A binder for this site faces a mixed chemical problem: charged side chains, aromatic rings and small hydrophobic patches lie together across helices, strands and loops, and any polar group it buries needs a partner to replace water. The target is an HTH hxlR-type domain-containing protein from Bacillales.

Target sequence: MNRNANEQKPTNESPCQTYRLAIEFIGKRWTGIIIYQLLEGPKRYHELLHTIDGISDRLLSERLKDLELEGLLRKRVIEEAPKKVEYELTPPGYEFIEVIKAIMNWAEKKEEYLKGGK

Starting 68-residue minibinder: NLEKEIKKLEKQLEKLAIGYKHEKKGPNEPDGSAPYTEEDKRAIAREYAKEYKEVKKKLEKAKKELKQ

Predicted starting complex, target first:
Amino acid sequence: MNRNANEQKPTNESPCQTYRLAIEFIGKRWTGIIIYQLLEGPKRYHELLHTIDGISDRLLSERLKDLELEGLLRKRVIEEAPKKVEYELTPPGYEFIEVIKAIMNWAEKKEEYLKGGK
Amino acid sequence: NLEKEIKKLEKQLEKLAIGYKHEKKGPNEPDGSAPYTEEDKRAIAREYAKEYKEVKKKLEKAKKELKQ
Repeated sequence: MNRNANEQKPTNESPCQTYRLAIEFIGKRWTGIIIYQLLEGPKRYHELLHTIDGISDRLLSERLKDLELEGLLRKRVIEEAPKKVEYELTPPGYEFIEVIKAIMNWAEKKEEYLKGGK
Repeated sequence: NLEKEIKKLEKQLEKLAIGYKHEKKGPNEPDGSAPYTEEDKRAIAREYAKEYKEVKKKLEKAKKELKQ
């Protein structure tokens, strides 16, 4: 068996791989909700923990790190008194609004079909 | 409904403590951001105390109304 274990395959190898990676990432619990909250603007950690009902400290911290590694958000240090850390979406992170719109449209259409019972 | 509000406020106090404990650690700095000084940490603690007091005041009011 000859495998090139050291080769990194960056991106866009095929539409199926791109879709699979995207859906596996955004399908993790809380990921989409965190992005949704940050569409309103930058937020501090305690604000996210408070606003997102049901999320644990461990999961919030883990998801924020995952999102940062994916380049969808970044930490911003606010040099005010007191000094604060905020999380904010990057430009690629803000593009998630289009995913939200698509989900909402699909969910609305699905509900219409189910009410119709046809 | 006062009972639901009381439970919500109690949960809020708990989340405030946890969230501010996390924030007090400051930035995780591989990118060169300056760490929190002791004054930064004290300022965060004062902010927590202020927010805790506000939520606690709402909780005490709700508990008093429930007793009536």

All structures and binding effects here are computed predictions, not laboratory measurements. Each round mutates the parent, the best binder so far.

## Round 1

Q: Binder E23 salt-bridges target R44 and hydrogen-bonds to Y45's backbone; D40 salt-bridges target K83. Do E23H and D40N help or hinder?

A: They hinder predicted binding. No reliable pose emerges, plausibly because both charge pairs are lost.

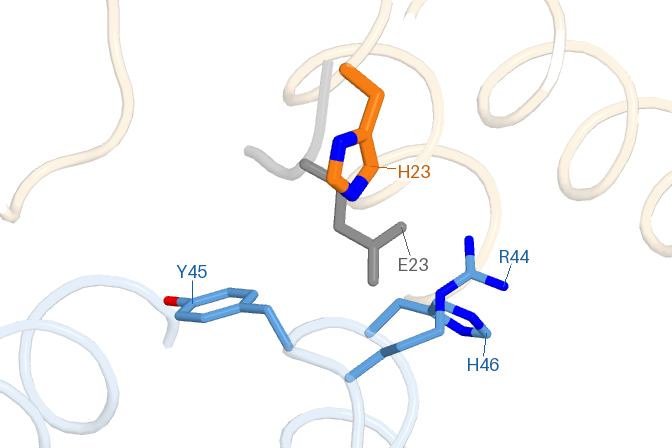
E23H overlaid on the parent's pose by target R44, Y45 and H46 (old side chain gray, new orange, target blue). Only one of the repeated predictions is pictured each time, with dashes for its possible hydrogen bonds; the discussion ignores those that don't recur across predictions.

## Round 2

Q: Binder H22 touches target Y45, and P27 target V77 and V85. How does binding respond to H22F with P27Y?

A: Predicted binding is greatly impaired. The binder cannot be confidently placed; the larger rings may not fit.

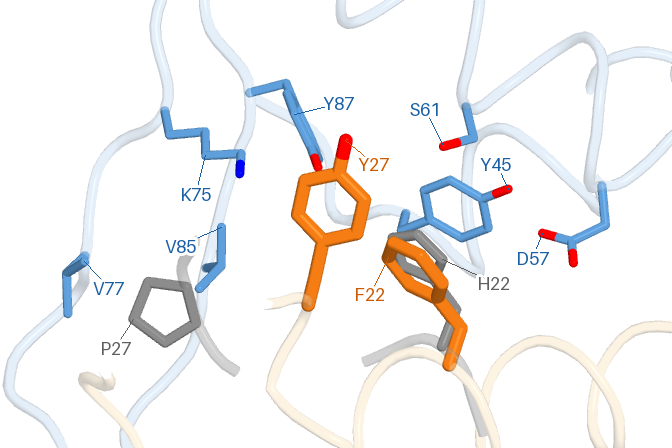
H22F and P27Y overlaid on the parent's pose by target Y45, V77 and V85.

## Round 3

Q: Binder P27 meets target V77 and V85, and I44 target P82. Would you keep P27V with I44V?

A: Drop them; modelled binding suffers. Without a dependable pose, the cause is unclear.

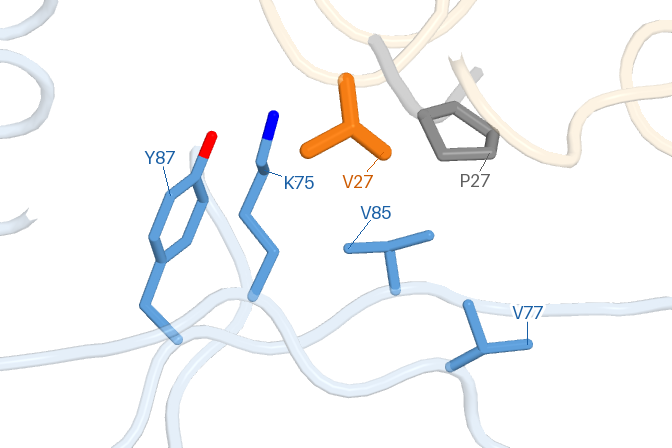
P27V near target V77 and V85.

## Round 4

Q: Binder P30 has no steady partner; I44 touches target P82. What is your verdict on P30I with I44L?

A: A predicted help, giving a new parent. L44 retains target P82 and I30 reaches target K75, perhaps adding useful nonpolar contact.

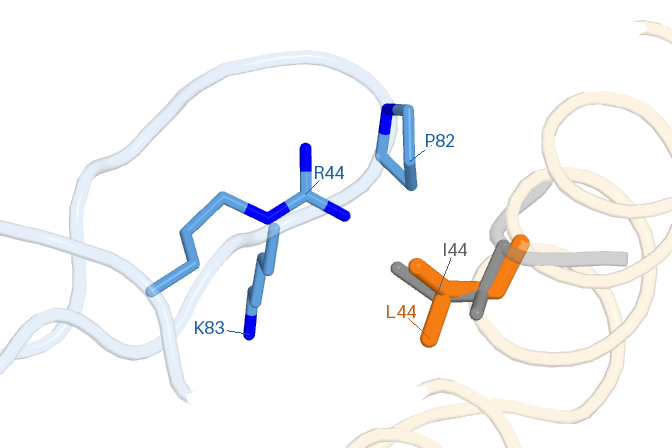
I44L near target P82.

## Round 5

Q: Binder S33 grazes target V77; Y48 has no steady contact. How would you characterise S33E with Y48F?

A: Improved predicted binding; both carry forward. E33 rests against target V77, possibly outweighing repulsion from target E79. F48 gains no steady contact here.

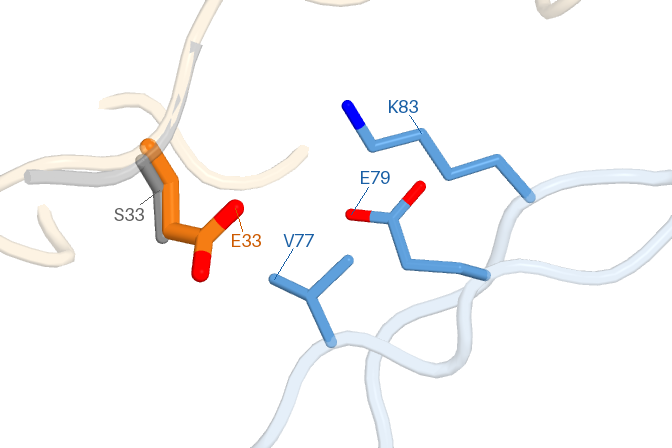
S33E near target V77, E79 and K83.

## Round 6

Q: Binder I18 lies against target L49 and D57, and H22 against target Y45. Keep or drop I18Y with H22Y?

A: Drop them; predicted binding suffers badly. No convincing pose forms, perhaps because two tyrosines crowd this face.

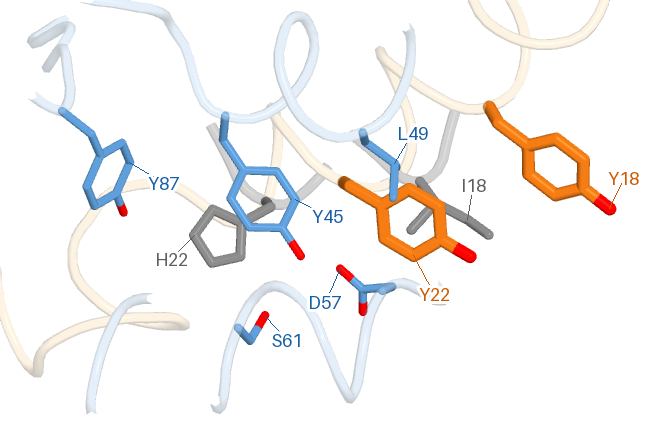
I18Y and H22Y near target Y45, L49 and D57.

## Round 7

Q: Binder Y36 and D40 touch target K83, with Y36 hydrogen-bonding to its backbone. Are Y36L and D40E a help or a hindrance?

A: A predicted hindrance. E40 shifts to target P82; L36 retains target K83 but loses the hydrogen bond, a likely cost.

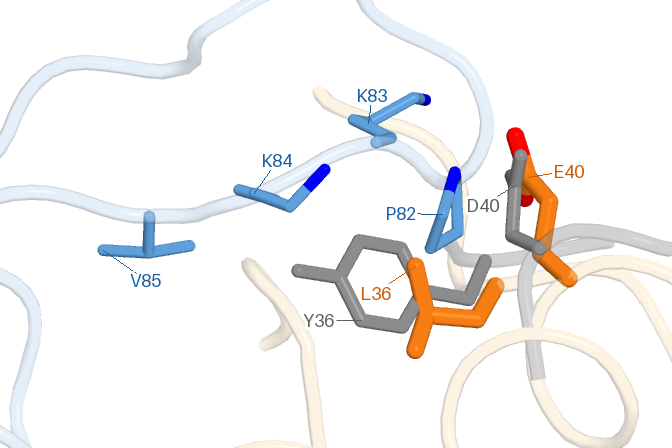
Y36L and D40E near target P82 and K83.

## Round 8

Q: Binder Y20 contacts target H46, and D40 target K83. What do Y20F and D40Q do?

A: They impair computed binding. F20 disengages and Q40 only brushes target K83. A new salt bridge from binder E47 to target K84 apparently cannot compensate.

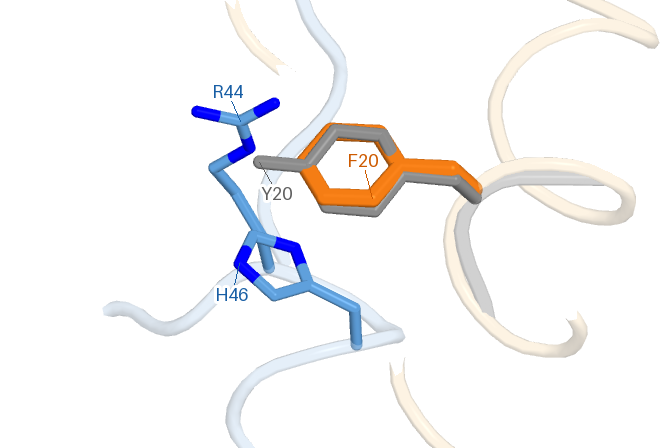
Y20F near target R44 and H46.

## Round 9

Q: Binder I18 covers target L49 and D57; H22 meets target Y45. Would you keep I18R with H22Y?

A: No; predicted binding suffers. Y22 contacts target Y45 and S61, but R18 scarcely reaches target L49. The setback is smaller than in round 6, suggesting that, alongside Y22, position 18 accommodates flexible arginine better than tyrosine.

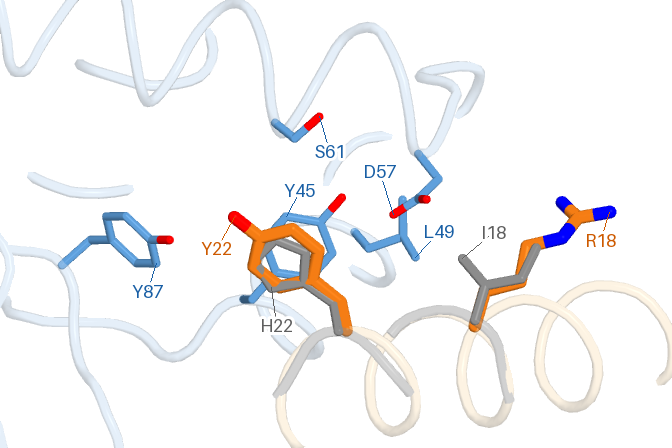
I18R and H22Y near target Y45, L49 and S61.

## Round 10

Q: Binder G26 skims target V85; D31 has no steady partner. Your verdict on G26L with D31E?

A: A help in the prediction, and the new parent. L26 settles against target V85 and Y87, probably filling a hydrophobic gap, although binder P27 loses target V77. E31 remains unengaged.

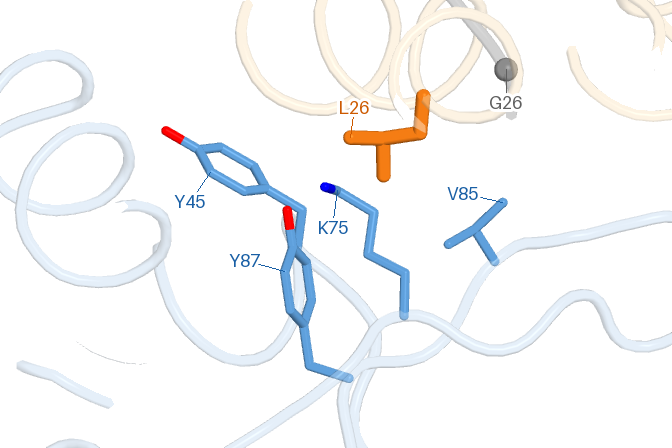
G26L near target V85 and Y87.

## Round 11

Q: Binder G19 grazes target Y45, H46 and L49; A34 lacks steady contact. How do G19A and A34P affect binding?

A: Predicted binding is essentially unchanged, so the parent stays. A19 meets target H46 while binder I18 loses target L49, possibly an even trade.

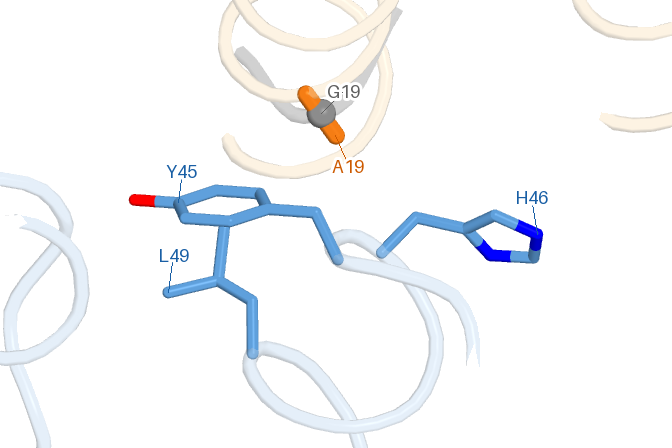
G19A near target Y45, H46 and L49.

## Round 12

Q: Binder I30 touches target K75 and V85; Y36 hydrogen-bonds to target K83's backbone. Keep or drop I30W with Y36K?

A: Drop them; modelled binding falls sharply, with no trustworthy pose. Tryptophan may be too bulky, and lysine may repel target K83.

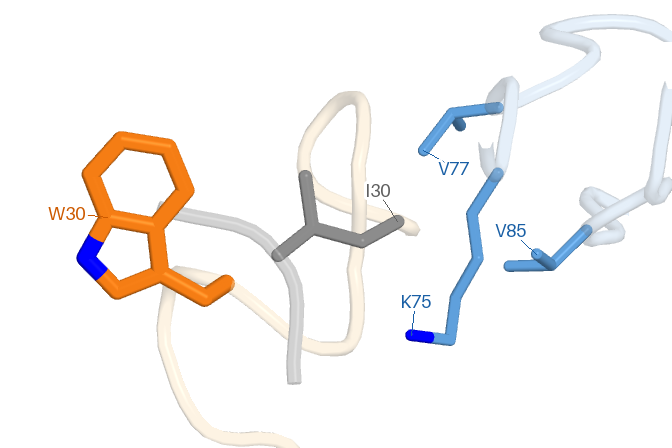
I30W overlaid on the parent's pose by target K75, V77 and V85.

## Round 13

Q: Binder D40 contacts target K83, and F48 now contacts target H46. Do D40L and F48E help or hinder?

A: They are a large predicted hindrance. Placement becomes uncertain; losing an acid beside lysine and a ring beside histidine could both matter.

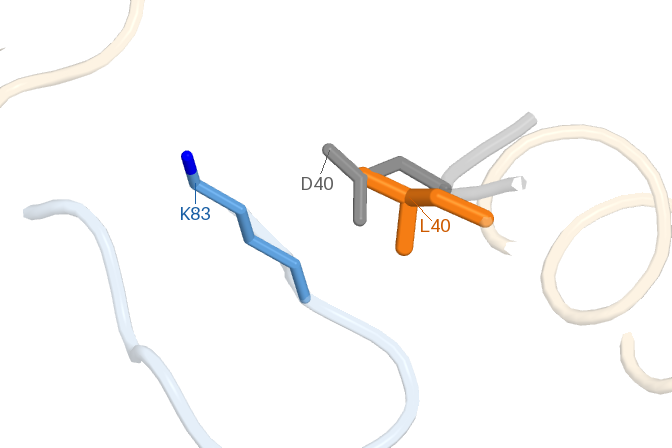
D40L overlaid on the parent's pose by target K83.

## Round 14

Q: Binder E29 salt-bridges target K75; E33 touches target V77 and salt-bridges K83, near E79. How would you characterise E29D with E33A?

A: Little change in predicted binding; the parent stays. Both shorter residues nearly lose contact, but binder D40 now salt-bridges target K83. That, with less repulsion from target E79, may compensate.

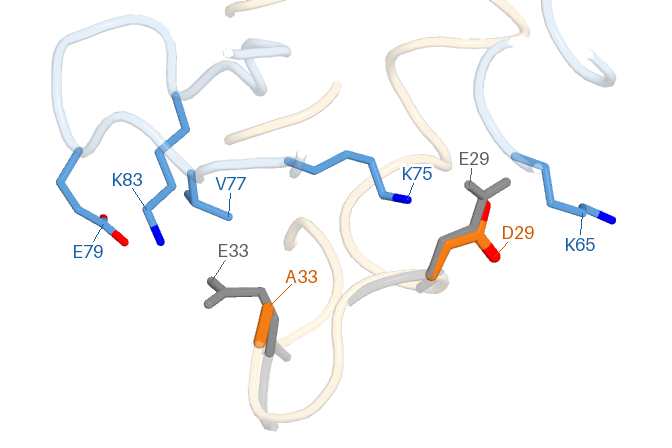
E29D and E33A near target K75, V77, E79 and K83.

## Round 15

Q: Binder Q12 touches target H50, and L26 target V85 and Y87. Would you keep Q12K with L26K?

A: Drop them; expected binding weakens. K12 retains target H50. K26 retains target V85 and hydrogen-bonds to Y87, but nearby target K75 probably repels it.

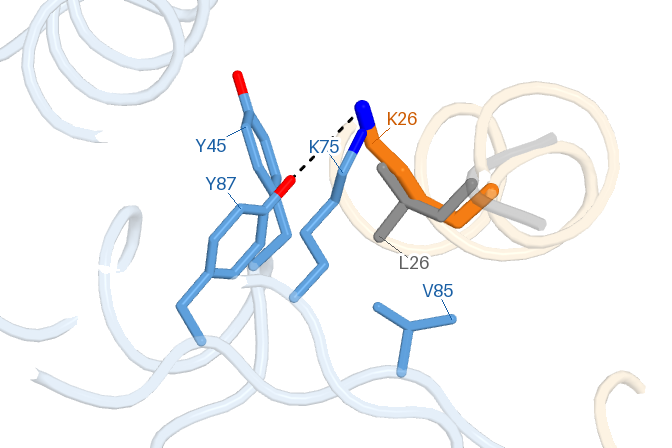
L26K near target K75, V85 and Y87.

## Round 16

Q: Binder L26 rests on target V85 and Y87, and F48 on target H46. Your verdict on the reversions L26G and F48Y?

A: A major predicted hindrance. Y48 still meets target H46 and binder E47 gains a salt bridge to target K84, but G26 hardly reaches target V85. Lost leucine packing is the likelier cause, though neither mutation is tested alone.

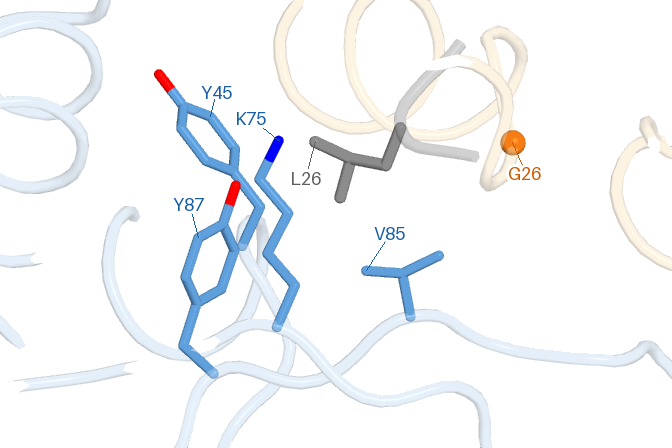
L26G near target V85 and Y87.

## Round 17

Q: Binder E23 salt-bridges target R44 and hydrogen-bonds to Y45 and H46; L26 covers target V85 and Y87. What follows from E23Y with L26K?

A: Severely impaired predicted binding, and no reliable pose. The drop exceeds that of round 15, which shares L26K, suggesting that E23's polar network matters.

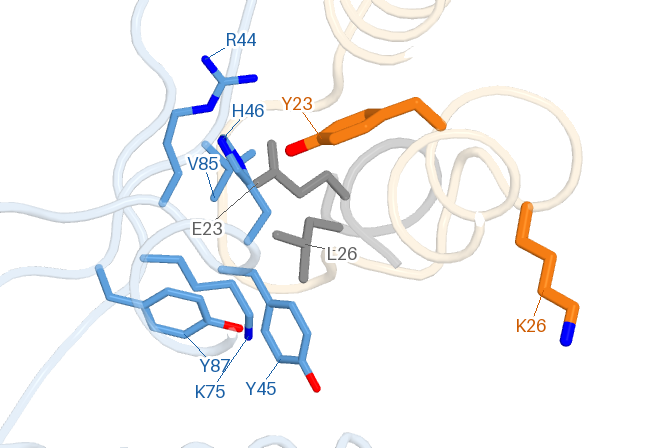
E23Y and L26K overlaid on the parent's pose by target R44, Y45, H46 and V85.

## Round 18

Q: Binder E29 salt-bridges target K75; Y36 hydrogen-bonds to target K83's backbone. Keep or drop E29N with Y36S?

A: Drop them; computed binding suffers. N29 only brushes target K75, and S36 has no steady contact. Since round 14 tolerates losing the same salt bridge, the missing tyrosine probably costs more.

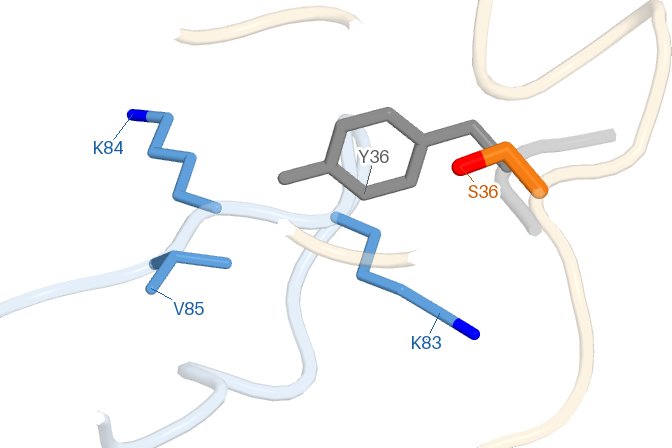
Y36S near target K83, K84 and V85.

## What the target wants

The best design comes from round 10 and carries G26L, P30I, D31E, S33E, I44L and Y48F. It is predicted to bind far better than the start, with a confidently modelled interface.

Final sequence: NLEKEIKKLEKQLEKLAIGYKHEKKLPNEIEGEAPYTEEDKRALAREFAKEYKEVKKKLEKAKKELKQ

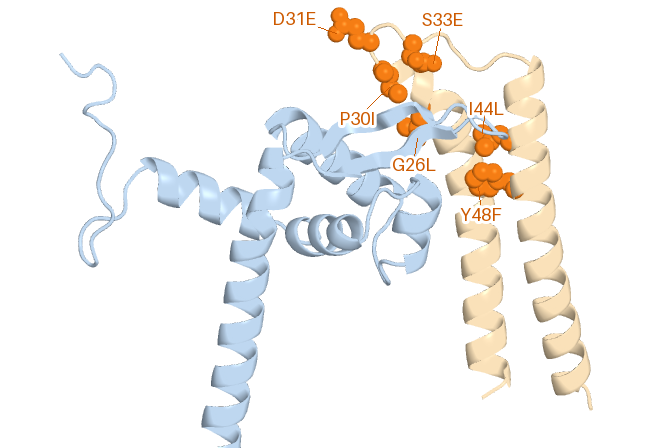
The final complex, with the target pale blue, the binder pale orange and changed side chains as orange spheres.

The predictions favor two polar anchors on the binder: glutamate at 23 for target R44, Y45 and H46, and tyrosine at 36 for target K83's backbone. Between them, they favor aliphatic L26, P27 and I30 over the target strands bearing K75, V85 and Y87. Binder I18, H22 and F48 cover target L49, Y45 and H46, while acids at 33, 40 and 47 complement target K83 and R44.

Because mutations come in pairs, these individual roles are inferences. The predictions favor avoiding larger rings at binder positions 18, 22, 27 and 30, glycine or lysine at 26, and replacements of E23, Y36 or D40.